The target was a bacterial four-helix bundle protein with this sequence: MNSVAYDKAFSFALDIIELYKNLTLKKREYVLSKQILRSGTSIGANIKEGINGQSKKDFLSKISIALKEAEETEYWIELLRYSNYIDDKTSSLLLENCKEIIKILVTTIKTTKMNLKL

The starting design was a 91-residue minibinder: SDEEEEFAEEFIEILREALKLAKNYEERRKIVKVFAIVYIAMKKPGVSVEKLKKAVEEKLKKLNVEVSEKLKKLLERLFELYERMMRARAQ

Structure prediction before any mutation:
Amino acid sequence: MNSVAYDKAFSFALDIIELYKNLTLKKREYVLSKQILRSGTSIGANIKEGINGQSKKDFLSKISIALKEAEETEYWIELLRYSNYIDDKTSSLLLENCKEIIKILVTTIKTTKMNLKL
Amino acid sequence: SDEEEEFAEEFIEILREALKLAKNYEERRKIVKVFAIVYIAMKKPGVSVEKLKKAVEEKLKKLNVEVSEKLKKLLERLFELYERMMRARAQ
Repeated sequence: MNSVAYDKAFSFALDIIELYKNLTLKKREYVLSKQILRSGTSIGANIKEGINGQSKKDFLSKISIALKEAEETEYWIELLRYSNYIDDKTSSLLLENCKEIIKILVTTIKTTKMNLKL
Repeated sequence: SDEEEEFAEEFIEILREALKLAKNYEERRKIVKVFAIVYIAMKKPGVSVEKLKKAVEEKLKKLNVEVSEKLKKLLERLFELYERMMRARAQ
């Protein structure tokens, strides 16, 4: 895993933190905002743990967790959109960025599994 | 209140279980759309359980969602949660 996935996940986490501030301070939404904050910031955290891991199996484990967190973040974004807490433009930009991260993580998992002959 | 937070947390728990039943991204989106109807109703007073059930059933039909026995039980839990919330607010 190179730094591109981590850089994108870090930038995404900053976007999620700003969304969290808007949801809590301006919309008084405290349920979905907590969920998306946790999942959205965990993507980068797990990528970083994988990069710092001691083995390729440890890396694969951490990247797999990051992927699950990104997939969870997708449905929080969609639930916020369909519940009218964020507009279509905001949700589309967040979803596009989240899906790009997911594509990188899926490719990384496939490549890592091939290198481990799994 | 603590009670309102507990209702919302139970909603999230039921949603997470329902999402595990989805086989792909499109199925997850459909489940999210259905659950959004209930979440909106939980935030706004005045929607009867019967109207909510109708709205959910119509959405499931429109989206062509396959309602397995597991999903059916989760939806029943969701409507029971809504009823409990409505009773608590009526006090």

The site centred on a target helix carrying Y75, W76, L79, Y82 and S83, along with the acidic E72, E74 and E78. Nearby lay the target's loop residue E29 and helical V31, L32 and Q35. The binder faced this surface with its first two helices. All structures and effects on binding described here were computed, and none was measured. Each trial altered the template, meaning the best design up to that point.

## Trial 1: K33Y and I40S

Predicted engagement of the target waned with K33Y and I40S, both in binder helix 2. The new tyrosine lay against target Y82, as the lysine had, while serine only grazed target S83, where isoleucine had packed. Lost nonpolar surface at position 40 was a plausible cause, though the changes were not separated.

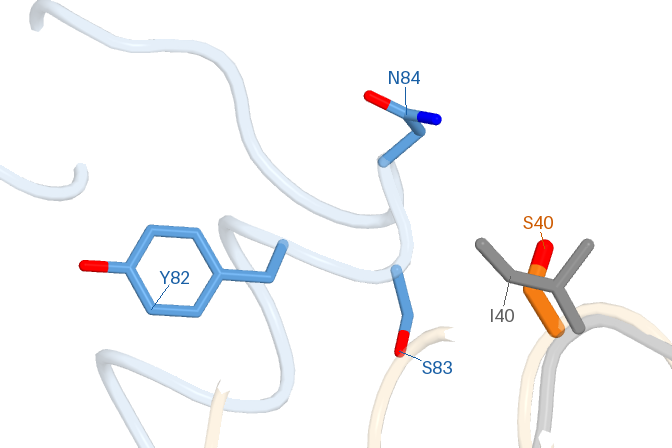
I40S near target Y82, S83 and N84, with the old side chain gray, the new one orange and target residues blue. In every panel, a dashed line is a polar contact in that particular model; the text goes by what most predictions agree on, which may be fewer bonds.

## Trial 2: A36Q

Against the template, A36Q was predicted to bind far more weakly. The alanine, in helix 2, had rested against target Y82, and with glutamine the binder could not be placed reliably. Alanine often sits where helices approach closely, so a longer, polar side chain probably did not fit.

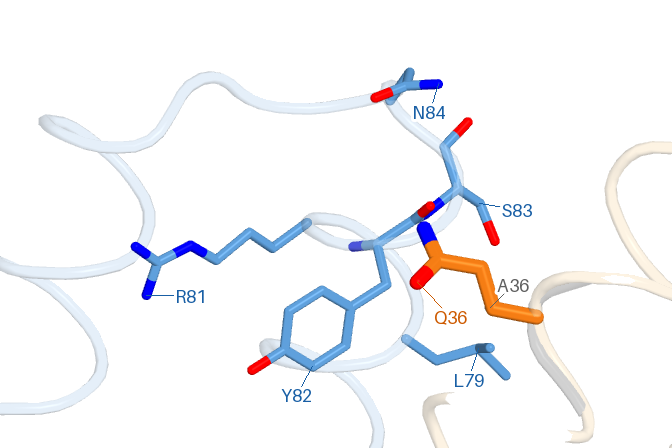
A36Q overlaid on the template's pose, with target L79, R81, Y82, S83 and N84.

## Trial 3: D2E and I12V

Essentially no effect on affinity was expected from D2E with I12V, both in helix 1. Neither acid at position 2 made lasting contact with the target. Valine at 12 lost touch with target V31 but still met Q35 and W76, suggesting that isoleucine's extra reach was dispensable. The template was retained.

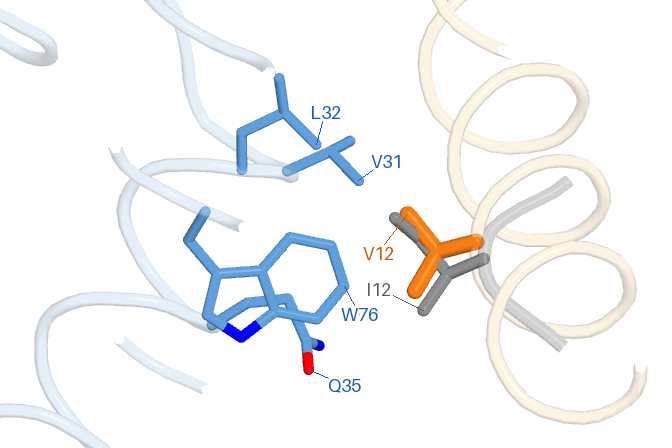
I12V beside target V31, L32, Q35 and W76.

## Trial 4: V32I and V65L

When V32I and V65L were introduced, predicted binding improved. In helix 2, valine had packed against target Y75, E78 and L79; isoleucine kept E78 and L79 and reached Y82 in place of Y75. Binder Y25 and R29 lost their packing against target E74 and E78, respectively. Loop position 65 had no stable target contact either way, making the larger hydrophobe at 32 the likelier, though unproven, contributor. Both changes entered the template.

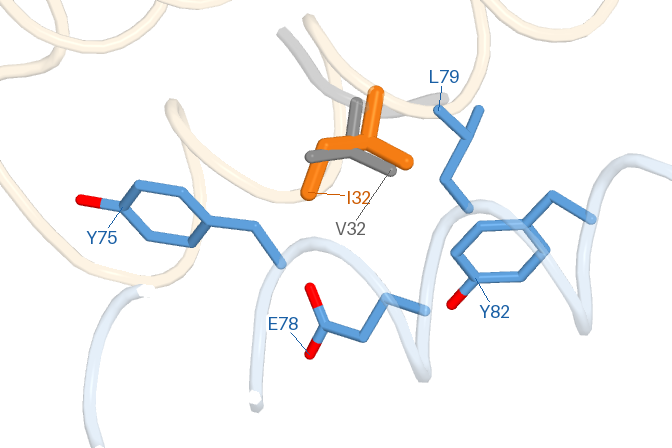
V32I among target Y75, E78, L79 and Y82.

## Trial 5: R28M and A36V

For R28M with A36V, the result was a large loss of predicted binding. These helix 2 positions had touched target Y75 and Y82, respectively, and the variant had no dependable placement. Crowding by the branched valine would agree with A36Q, but removing the arginine's charge near the target's glutamates could also have mattered.

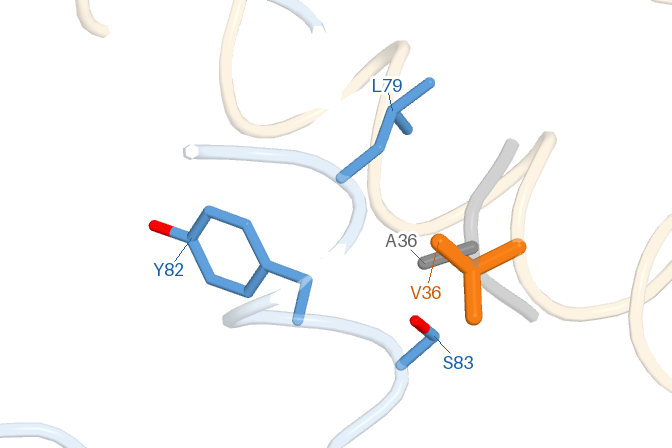
A36V near target L79, Y82 and S83.

## Trial 6: L15F

Judged against the template, L15F conferred greatly improved predicted binding. Leucine, in helix 1, had only brushed target W76 and L79, whereas phenylalanine packed against both and against Y75. Its broad ring apparently filled an underused hydrophobic patch. Binder Y25 also gained a hydrogen bond to target E74 and binder A36 reached target S83, although binder R28 left target Y75. L15F was carried forward.

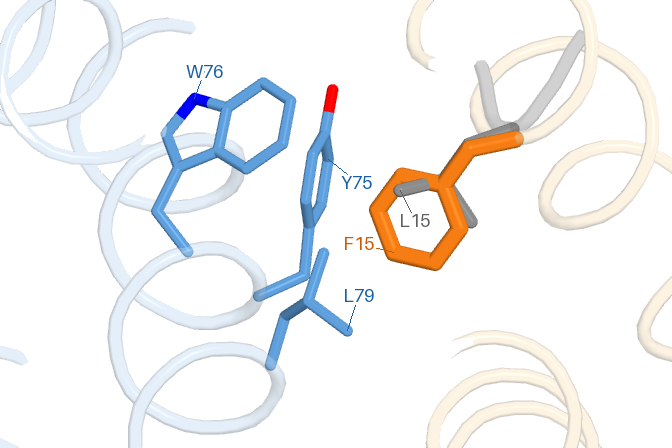
L15F against target Y75, W76 and L79.

## Trial 7: F11V and A36K

Modelled engagement of the target fell sharply with F11V and A36K, and no trustworthy bound arrangement emerged. F11, in helix 1, had merely skimmed target L79, while A36 had sat against target Y82 and S83. A long, charged lysine probably overfilled that space, although shrinking F11 might also have disturbed the binder's own packing.

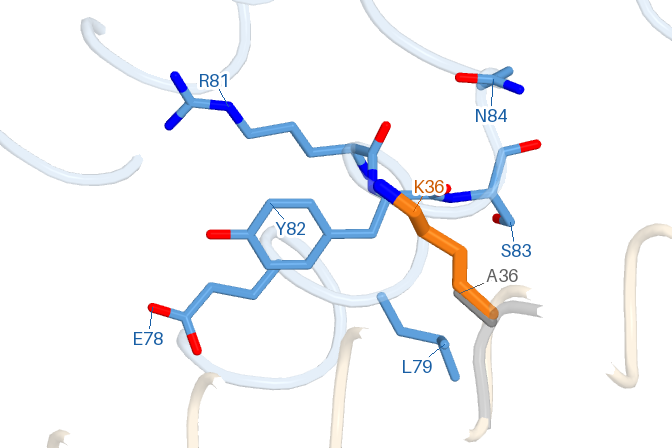
A36K overlaid on the template's pose, with target E78, L79, R81, Y82, S83 and N84.

## Trial 8: F35L

Compared with the template, F35L was far weaker in predicted binding. The phenylalanine, in helix 2, had made only glancing contact with target L79, and leucine packed against target Y75 instead. Binder F15 gained a backbone hydrogen bond with that tyrosine, and binder R16 and R28 picked up packing against target W76 and E74, respectively. These contacts did not explain the loss; perhaps the ring had supported the binder's own shape.

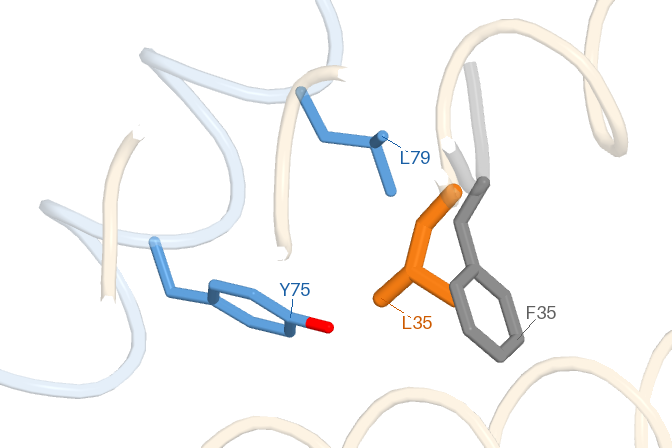
F35L near target Y75 and L79.

## Trial 9: Y39H

The expected effect of Y39H on affinity was strongly detrimental. Tyrosine, in helix 2, had hydrogen-bonded to target E29 and packed against L32 and Y85. Histidine kept these contacts, added packing against target E29 and S83, and hydrogen-bonded to S83. Farther away, binder Y25 switched its hydrogen bond from target E74 to E78, and binder R29 moved away from target Y82 and K99.

The local contacts alone did not account for the result. A smaller, more polar ring may have covered the nonpolar surface less well while shifting the helix.

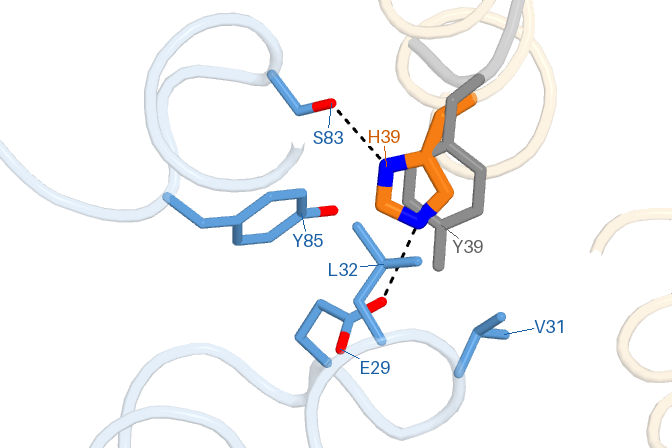
Y39H among target E29, V31, L32, S83 and Y85.

## Trial 10: I40L

When I40L was introduced, predicted binding declined steeply. Isoleucine had packed against target S83, but leucine only brushed S83 and N84. The two side chains are isomers, so branching probably mattered: isoleucine carries its bulk nearer the backbone. Serine had loosened the same contact in trial 1.

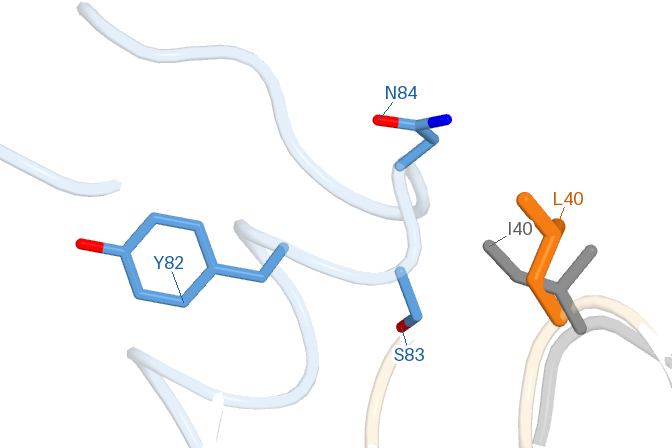
I40L beside target Y82, S83 and N84.

## Trial 11: R28F

For R28F, the result was a loss of predicted binding relative to the template. In this template the arginine formed salt bridges with target E74 and E78, whereas phenylalanine found no lasting partner. Binder Y25 again switched from target E74 to E78. Binder R29 traded packing on target Y82 for a hydrogen bond to it, and moved from near target K99 toward the likewise positive R81. This acidic patch seemed to favor a positive charge, which R28M had also removed.

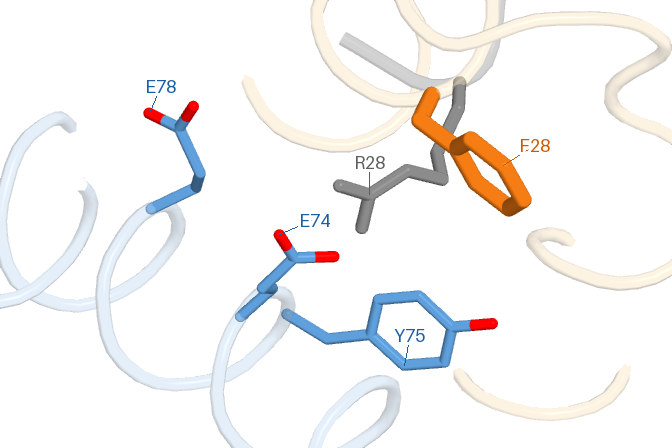
R28F near target E74, Y75 and E78.

## Trial 12: A8G and R16K

Judged against the template, A8G with R16K conferred improved predicted binding. Both lay in helix 1, where glycine weakened the contact that alanine had made with target V31. Lysine kept the arginine's salt bridge to target E72, gave up its hydrogen bond to Q35, packed against W76 and was no longer close to the target's positive R38. Relief of that repulsion may have helped, but neither change was tested alone. Both joined the template.

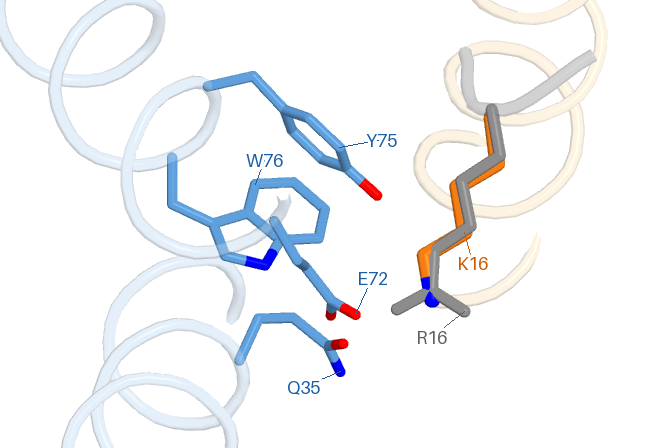
R16K among target Q35, E72, Y75 and W76.

## Trial 13: F15R

Predicted engagement of the target dropped greatly with F15R. Phenylalanine had nestled against target Y75, W76 and L79, and with arginine the binder's position became uncertain. Burying a charge in this largely nonpolar patch was probably too costly.

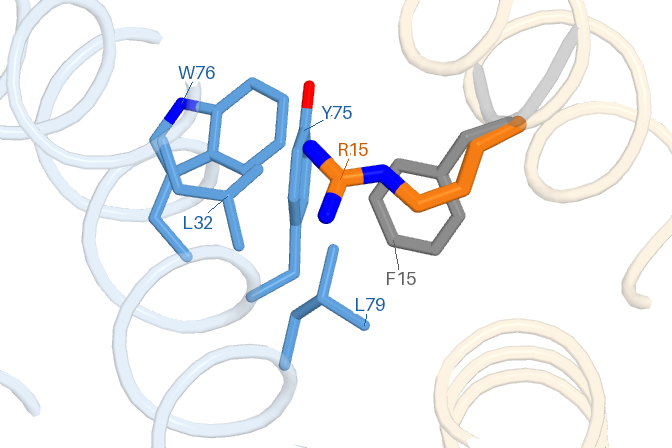
F15R overlaid on the template's pose, with target L32, Y75, W76 and L79.

## Trial 14: I12L

Against the template, I12L was predicted to be weaker. Leucine touched target V31, Q35 and W76, just as isoleucine had, but binder K16, a helical turn away, lost its salt bridge to target E72. Since valine had been tolerated, position 12 may have needed branching at the beta carbon to keep this part of the helix seated.

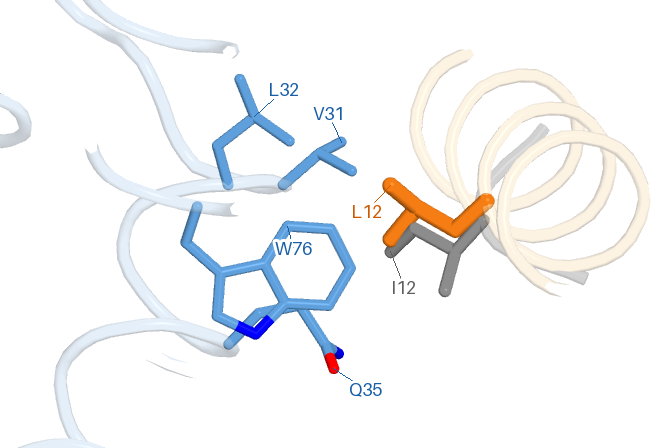
I12L beside target V31, L32, Q35 and W76.

## Trial 15: F15M

The expected effect of F15M on affinity was severely detrimental. Methionine kept the contact with target L79 but lost Y75 and W76. Binder Y25 also let go of target E74, and binder R29 of target Y82. Like the original leucine, a nonpolar side chain without a ring seemed unable to span the patch.

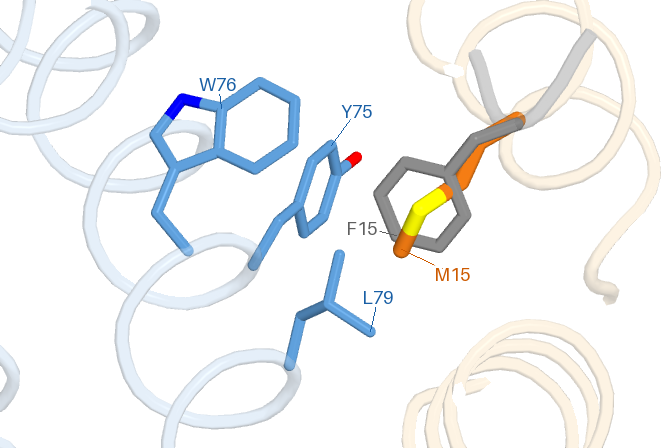
F15M near target Y75, W76 and L79.

## Trial 16: I12V and Y25R

When I12V and Y25R were introduced, predicted binding held about steady. Valine again kept target Q35 and W76 while losing V31. In helix 2, arginine replaced the tyrosine's hydrogen bond and packing against target E74 with a salt bridge, apparently an even trade. The template stayed as it was.

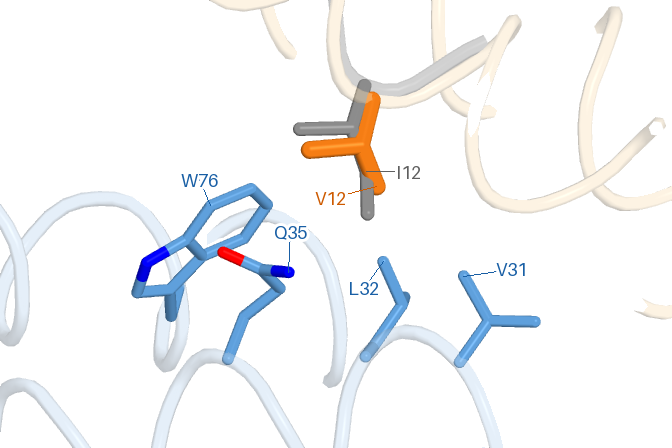
I12V with target V31, L32, Q35 and W76.

## Trial 17: F15Y

For F15Y, the result was a large loss of predicted binding. Tyrosine kept the packing against target Y75, W76 and L79 and added a hydrogen bond to the backbone of Y75, while binder F11 gained packing on L79. However, binder Y25 lost target E74, and binder R29 lost target Y82. Making room for the hydroxyl may have displaced helix 2, at a cost the new bond could not repay.

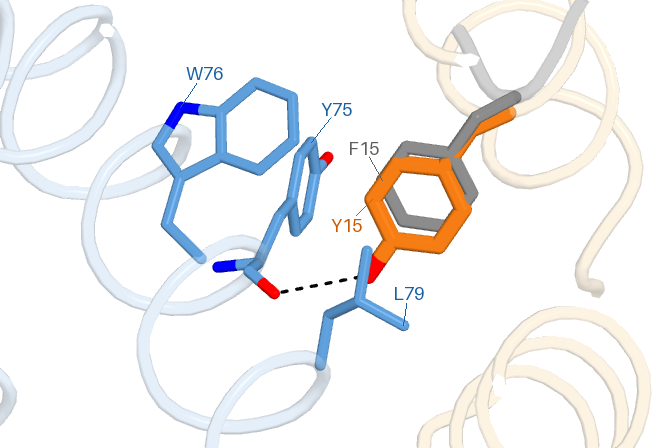
F15Y against target Y75, W76 and L79.

## What the predictions favored

The best design overall came from trial 12 and carried A8G, L15F, R16K, V32I and V65L. It had a confidently modelled interface and was predicted to bind far better than the start. Its sequence was: SDEEEEFGEEFIEIFKEALKLAKNYEERRKIIKVFAIVYIAMKKPGVSVEKLKKAVEEKLKKLNLEVSEKLKKLLERLFELYERMMRARAQ

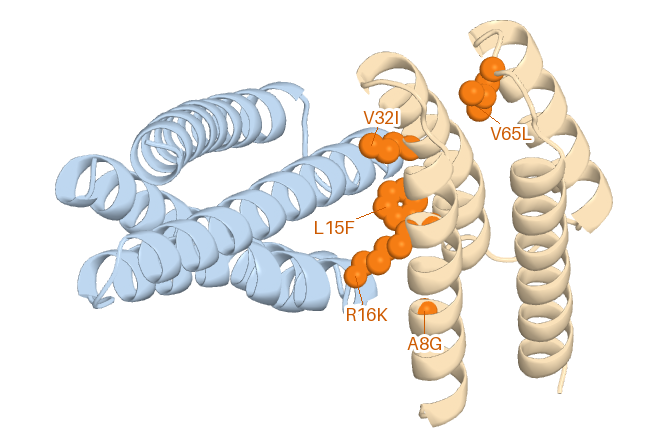
The whole final complex, with the target pale blue, the binder pale orange and side chains differing from the start as orange spheres.

The predictions favored a hydrophobic centre, with phenylalanine at binder position 15 covering target Y75, W76 and L79. Leucine, methionine, arginine and tyrosine all fared much worse there. Beside it, isoleucine at 32 spanned target Y75, E78, L79 and Y82 in the final model, although its benefit was never isolated. Isoleucine or valine suited position 12, against target Q35 and W76, and isoleucine suited 40, against target S83; leucine was a poor substitute at both.

Toward the edges, the models favored positive or hydrogen-bonding partners for the target's glutamates: lysine at 16 for E72, tyrosine or arginine at 25 for E74, arginine at 28 for E74 and E78, and tyrosine at 39 for E29. Binder R29 and E5, neither of them varied, made further salt bridges to target E78 and K34, respectively.

Finally, the predictions favored keeping alanine at 36, close against target Y82 and S83, and phenylalanine at 35 despite its scant target contact. They argued against bulk at 36, histidine at 39, loss of charge at 28 and any polar group in the patch around position 15.